Student: What is the target?

Tutor: It is Prp, a ribosomal processing cysteine protease from Furfurilactobacillus.

Student: The target sequence is: MIKVDISRNAKRQPVRFVMTGHAGAGDYGEDIVCAAASVLAITTVNALDEIAGVHPTISSDDDNGGFLEVVINDRNQAAETILATFILGMTQVAQKYTQFVTISDGHIN

The starting binder, an 89-residue minibinder, is: MSFEEMLAIAQKFGMTEEEAKKGMKKNFKKHVKALGMEDELDDLMDEVDDFLNEDEDEEEQDNVEFRASFPAIAGAAFALALLDWADNQ

What does the site look like?

Tutor: It is mostly helical, with hydrophobic target residues such as I32, A36, V39, I51, I82 and V93 beside polar T85, Q92 and K96. The binder meets it mainly with its fourth helix. All structures and binding effects here come from computational prediction, not laboratory measurement.

Student: Binder P71, in the fourth helix, touches target I51. How does the replacement P71→Y change binding?

Tutor: It greatly boosts predicted binding and is carried forward. Y71 still touches I51, and binder V64 and R67 join it. Binder E65 reaches target A78, while binder H31 loses its hydrogen bond to target Q92. Proline lacks a backbone NH, so removing it probably lets the helix settle better.

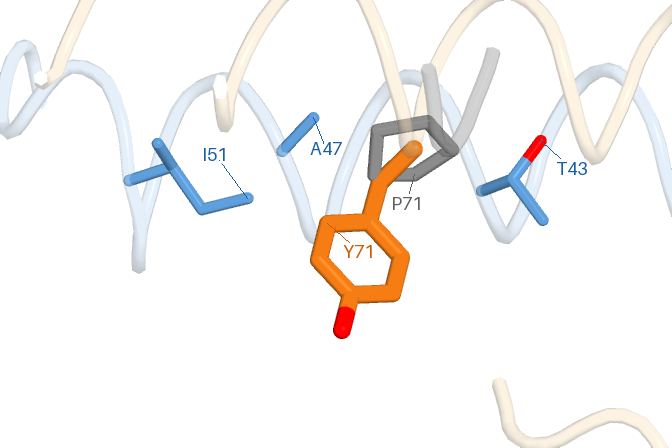
P71→Y near target T43, A47 and I51, with the old side chain gray, the new one orange and target residues blue. Throughout, dashed lines are the polar contacts of just the one model drawn; some don't hold up in repeat predictions, and the text doesn't count them.

Student: Binder L82, on the same helix, rests against target I32. Does L82→F enhance binding?

Tutor: No, predicted binding is diminished. F82 touches target I32 and A36, but binder W85 loses contact with I32. The ring may crowd its neighbor.

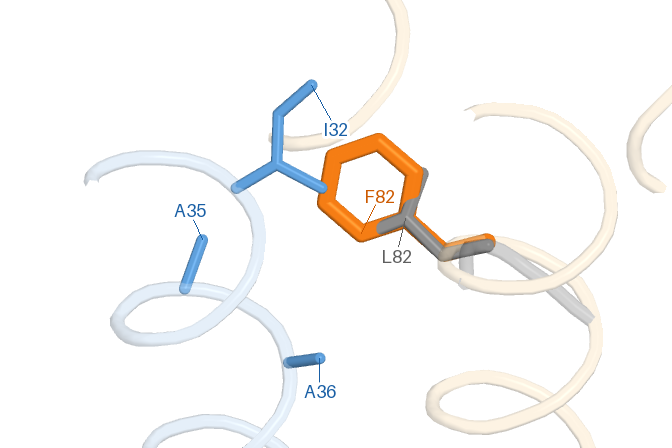
L82→F with target I32, A35 and A36.

Student: Binder M1, in a loop, touches target V39. Where does M1→S stand against the best design so far?

Tutor: About level in the prediction. Serine makes no lasting target contact, so methionine's contribution seems small.

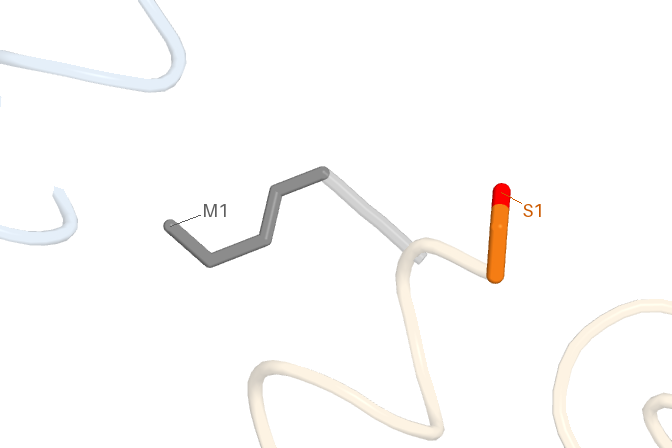
M1→S, with the old binder overlaid on the new pose and no target residue close enough to draw.

Student: Binder F13, in the first helix, lies against target D31, I32 and A35. What does F13→Y do?

Tutor: It leaves predicted binding about as is. Y13 keeps I32 and A35 but loses D31. The shared aromatic ring probably does much the same job.

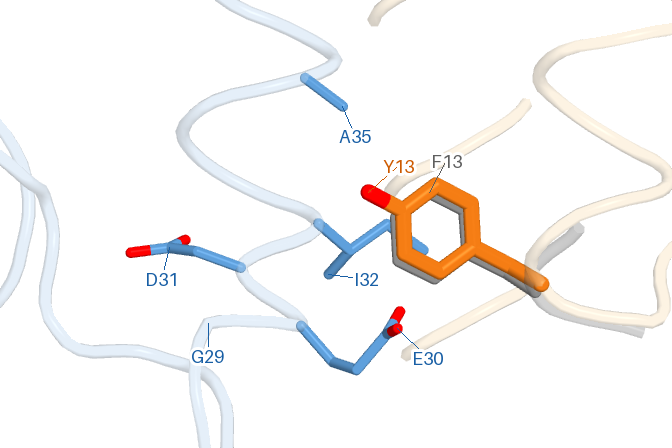
F13→Y with target D31, I32 and A35.

Student: Neighboring binder K12 has no consistent target contact. Does K12→N enhance binding?

Tutor: No, predicted binding is essentially unaltered. Asparagine also stays clear of the target, so the charge seems dispensable.

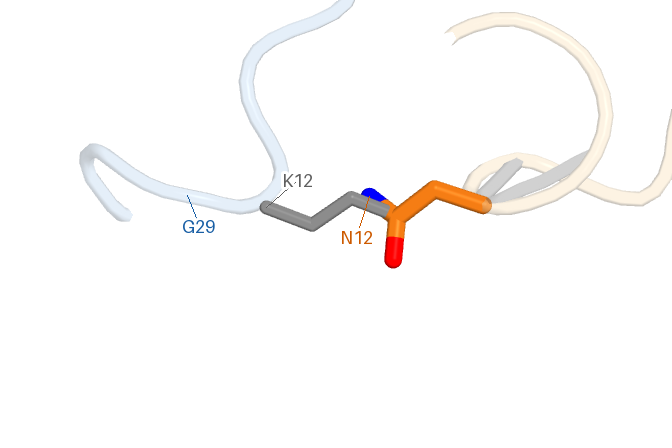
K12→N near target G29.

Student: Binder A72, in the fourth helix, sits against target I82 and T85. Where does A72→F stand?

Tutor: Far behind the best design so far, and the prediction cannot place the binder confidently. A space suited to a methyl group probably has no room for a ring.

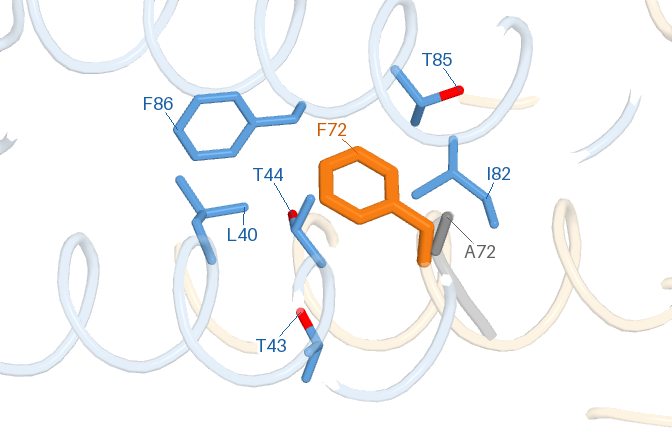
A72→F among target L40, T43, T44, I82, T85 and F86.

Student: Binder L83, further along, touches target I32, V33, A36, V93 and Y97, with a backbone hydrogen bond to Y97. How does L83→H change binding?

Tutor: It sharply erodes predicted binding, and no reliable arrangement emerges. A polar ring is probably a poor substitute for leucine in this hydrophobic pocket.

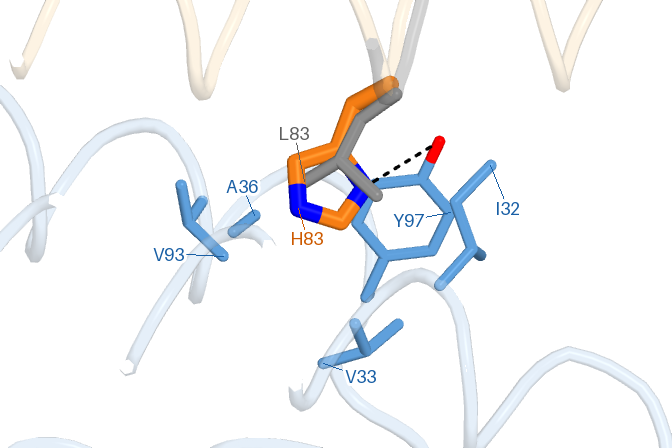
L83→H among target I32, V33, A36, V93 and Y97.

Student: Binder I9, in the first helix, only grazes target A35 and V39. Does I9→L enhance binding?

Tutor: No, it is predicted to be essentially unaltered. Leucine, of similar size and character, brushes the same residues.

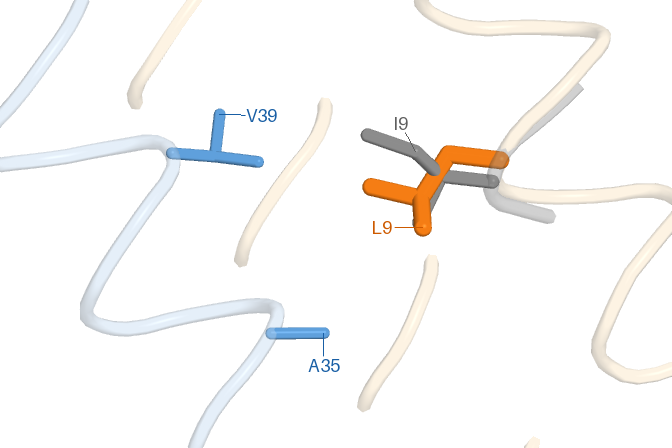
I9→L with target A35 and V39.

Student: Back at binder K12, which has no regular partner on the target, where does K12→R stand?

Tutor: Level with the best design so far, as computed. Like lysine and asparagine, arginine finds no lasting contact, which suggests a position outside the interface.

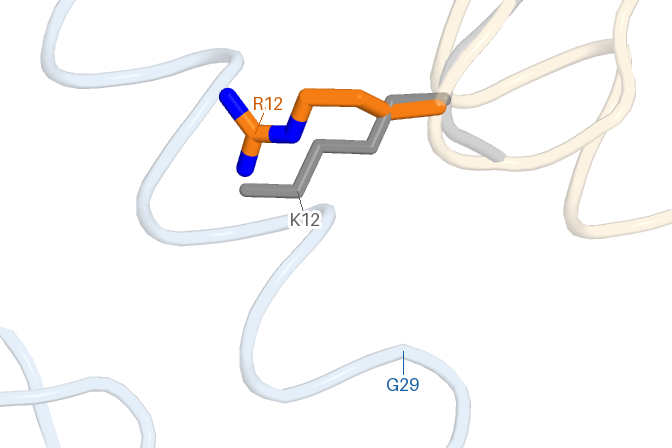
K12→R near target G29.

Student: Binder I73, in the fourth helix, touches target T85. What does I73→R do?

Tutor: It greatly erodes predicted binding. R73 still touches T85, but binder L35 loses target A84, and binder A68 loses target A78. A long, charged side chain may disturb how the surrounding helices fit.

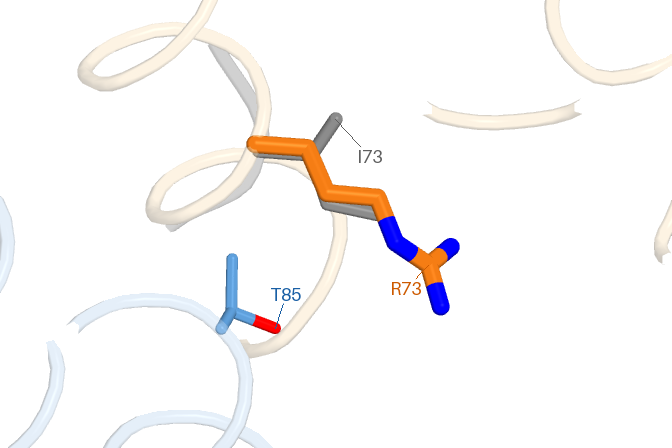
I73→R with target T85.

Student: Binder R67, earlier in that helix, leans on target I51. Does R67→H enhance binding?

Tutor: No, predicted binding is diminished. H67 also touches I51, so the contacts do not explain the loss. Arginine's flexible hydrocarbon stem may cover I51 better.

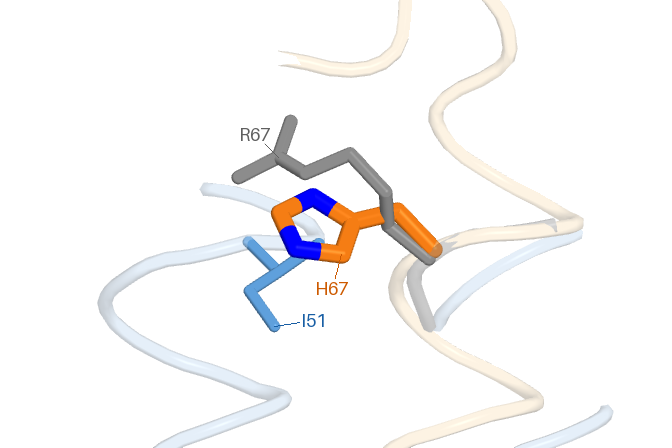
R67→H with target I51.

Student: Binder Y71 also touches target I51. Where does Y71→V stand?

Tutor: About level in the prediction, so tyrosine stays. Valine keeps the I51 contact. This suggests that the earlier gain owes more to removing proline than to adding a ring.

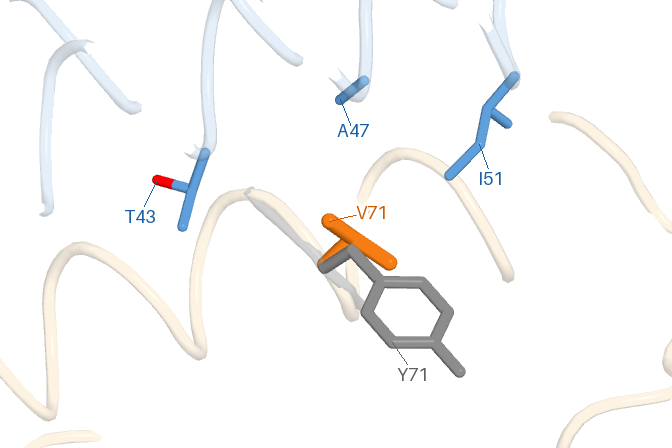
Y71→V with target T43, A47 and I51.

Student: Returning to binder A72, against target I82 and T85, how does A72→T change binding?

Tutor: It erodes predicted binding, though less than phenylalanine does. T72 keeps both contacts. Elsewhere some contacts form, but binder L35 loses target A84, and binder D87 loses its salt bridge to target K96. Even a small branched side chain seems too much here.

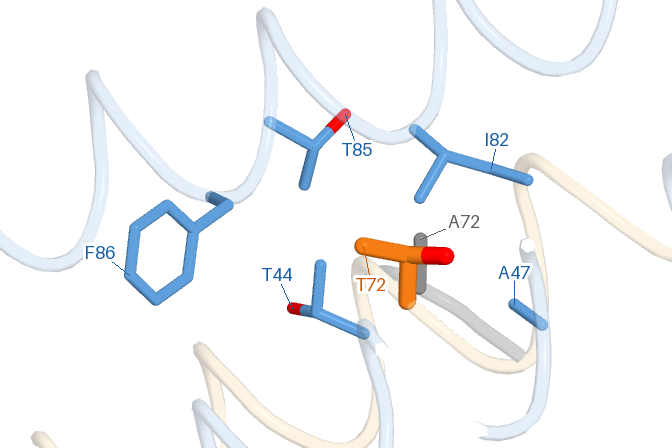
A72→T among target T44, A47, I82, T85 and F86.

Student: Binder E58, in a loop, has no persistent target contact. Does E58→D enhance binding?

Tutor: No, predicted binding is essentially unaltered. Aspartate keeps the charge and likewise stays off the target.

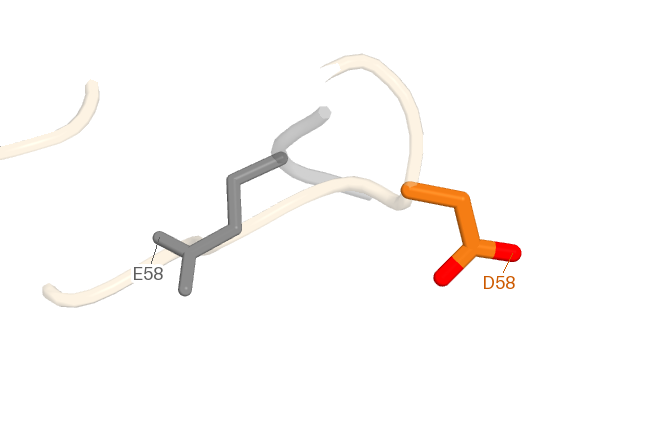
E58→D, with the old binder overlaid on the new pose and no target residue near enough to show.

Student: Binder L83 fills the pocket of target I32, V33, A36, V93 and Y97. Where does the trial of L83→K stand?

Tutor: Behind the best design so far in predicted binding. K83 touches target Q92, V93, Q95 and Y97, giving up I32, V33, A36 and the backbone hydrogen bond. Its charge probably steers it toward polar surroundings, leaving the pocket poorly filled.

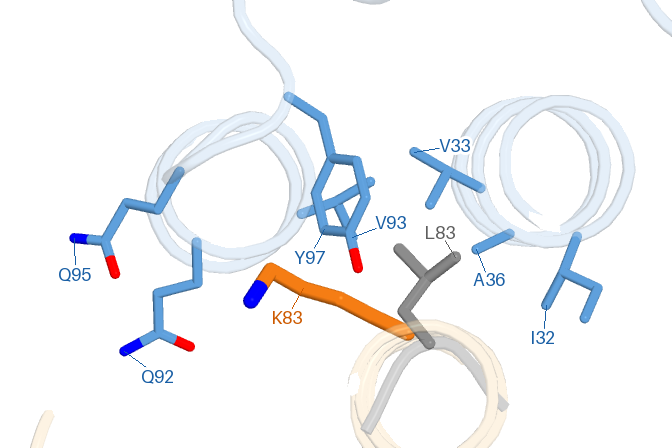
L83→K with target I32, V33, A36, Q92, V93, Q95 and Y97.

Student: Binder A86, near the end of the fourth helix, touches target I32. What does A86→R do?

Tutor: It leaves predicted binding about as is. R86 keeps the contact, and this edge position probably lets its charged tip reach water.

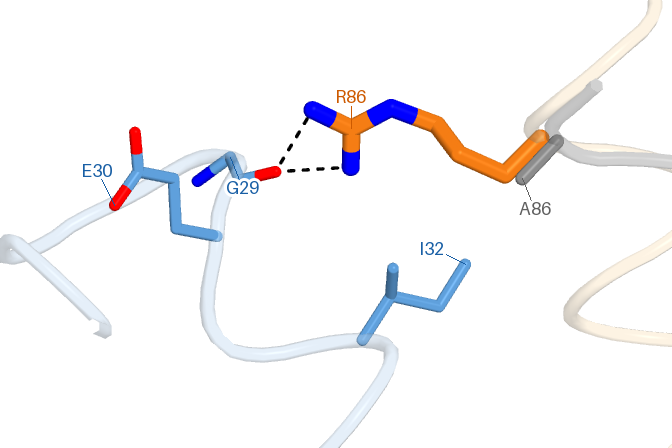
A86→R with target G29, E30 and I32.

Student: Binder H31, in the second helix, rests against target L88. Does H31→Q enhance binding?

Tutor: Yes, predicted binding is enhanced, and the replacement is carried forward. Q31 trades the L88 contact for a hydrogen bond to target Q92. Binder D87 gains contact with target Y97, while binder L35 loses target A84 and binder I73 loosens from target T85. Histidine can also bond to Q92, but a flexible amide may do so more comfortably.

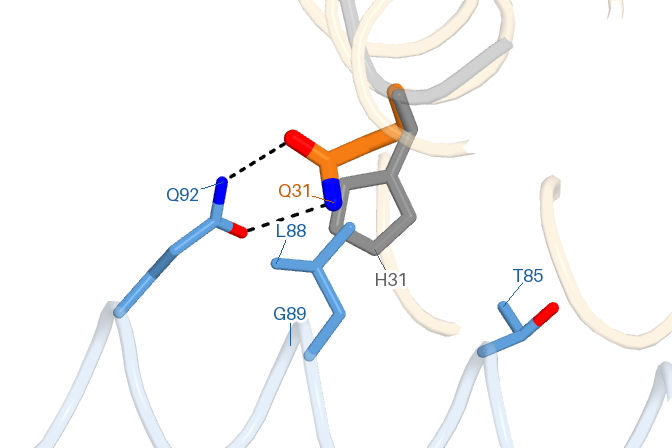
H31→Q with target T85, L88, G89 and Q92.

Student: Binder I73 now only skims target T85. Where does I73→F stand?

Tutor: Behind the best design so far, as predicted. F73 touches T85 more fully, so contact alone does not explain it. Like arginine, it may be too large for the space.

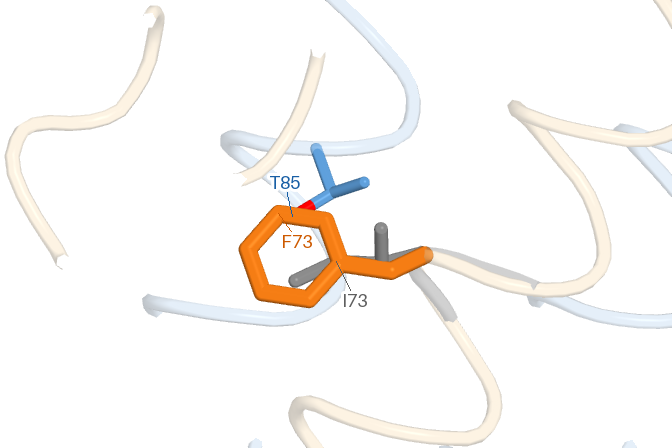
I73→F with target T85.

Student: Which design is best overall?

Tutor: The one carrying P71→Y and H31→Q, predicted to bind far better than the start, with a confidently modelled interface.

Its sequence is: MSFEEMLAIAQKFGMTEEEAKKGMKKNFKKQVKALGMEDELDDLMDEVDDFLNEDEDEEEQDNVEFRASFYAIAGAAFALALLDWADNQ

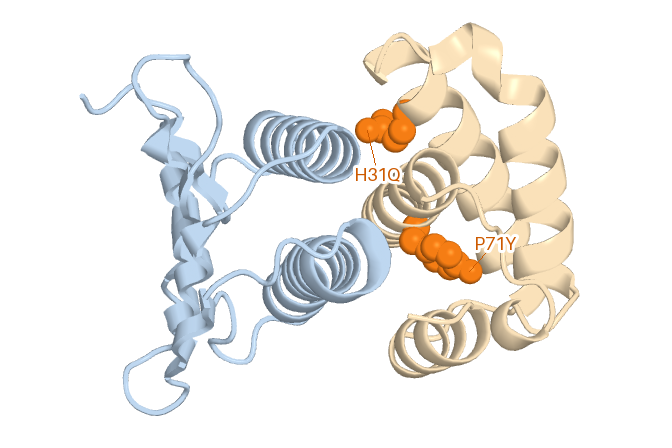
The final complex, with the target pale blue, the binder pale orange and side chains that differ from the start as orange spheres.

Student: What does this target want from a binder?

Tutor: The predictions favor an uninterrupted fourth helix with closely fitted side chains. Binder position 71 does well with tyrosine or valine against target I51, and position 67 with arginine. Position 72 needs to be small, like alanine, against target I82 and T85, with isoleucine beside it at 73. Leucine suits 82 and 83, the latter filling the hydrophobic pocket between target I32 and Y97.

At the polar edge, the predictions favor glutamine at binder position 31, bonding to target Q92. Binder D84 and D87 form modelled salt bridges with target K96, though no trial tests them. Binder positions 1, 9, 12, 13, 58 and 86 tolerate the replacements tried. The things to avoid are proline at 71, histidine at 67, extra bulk at 72, 73 or 82, and polar or charged side chains at 83.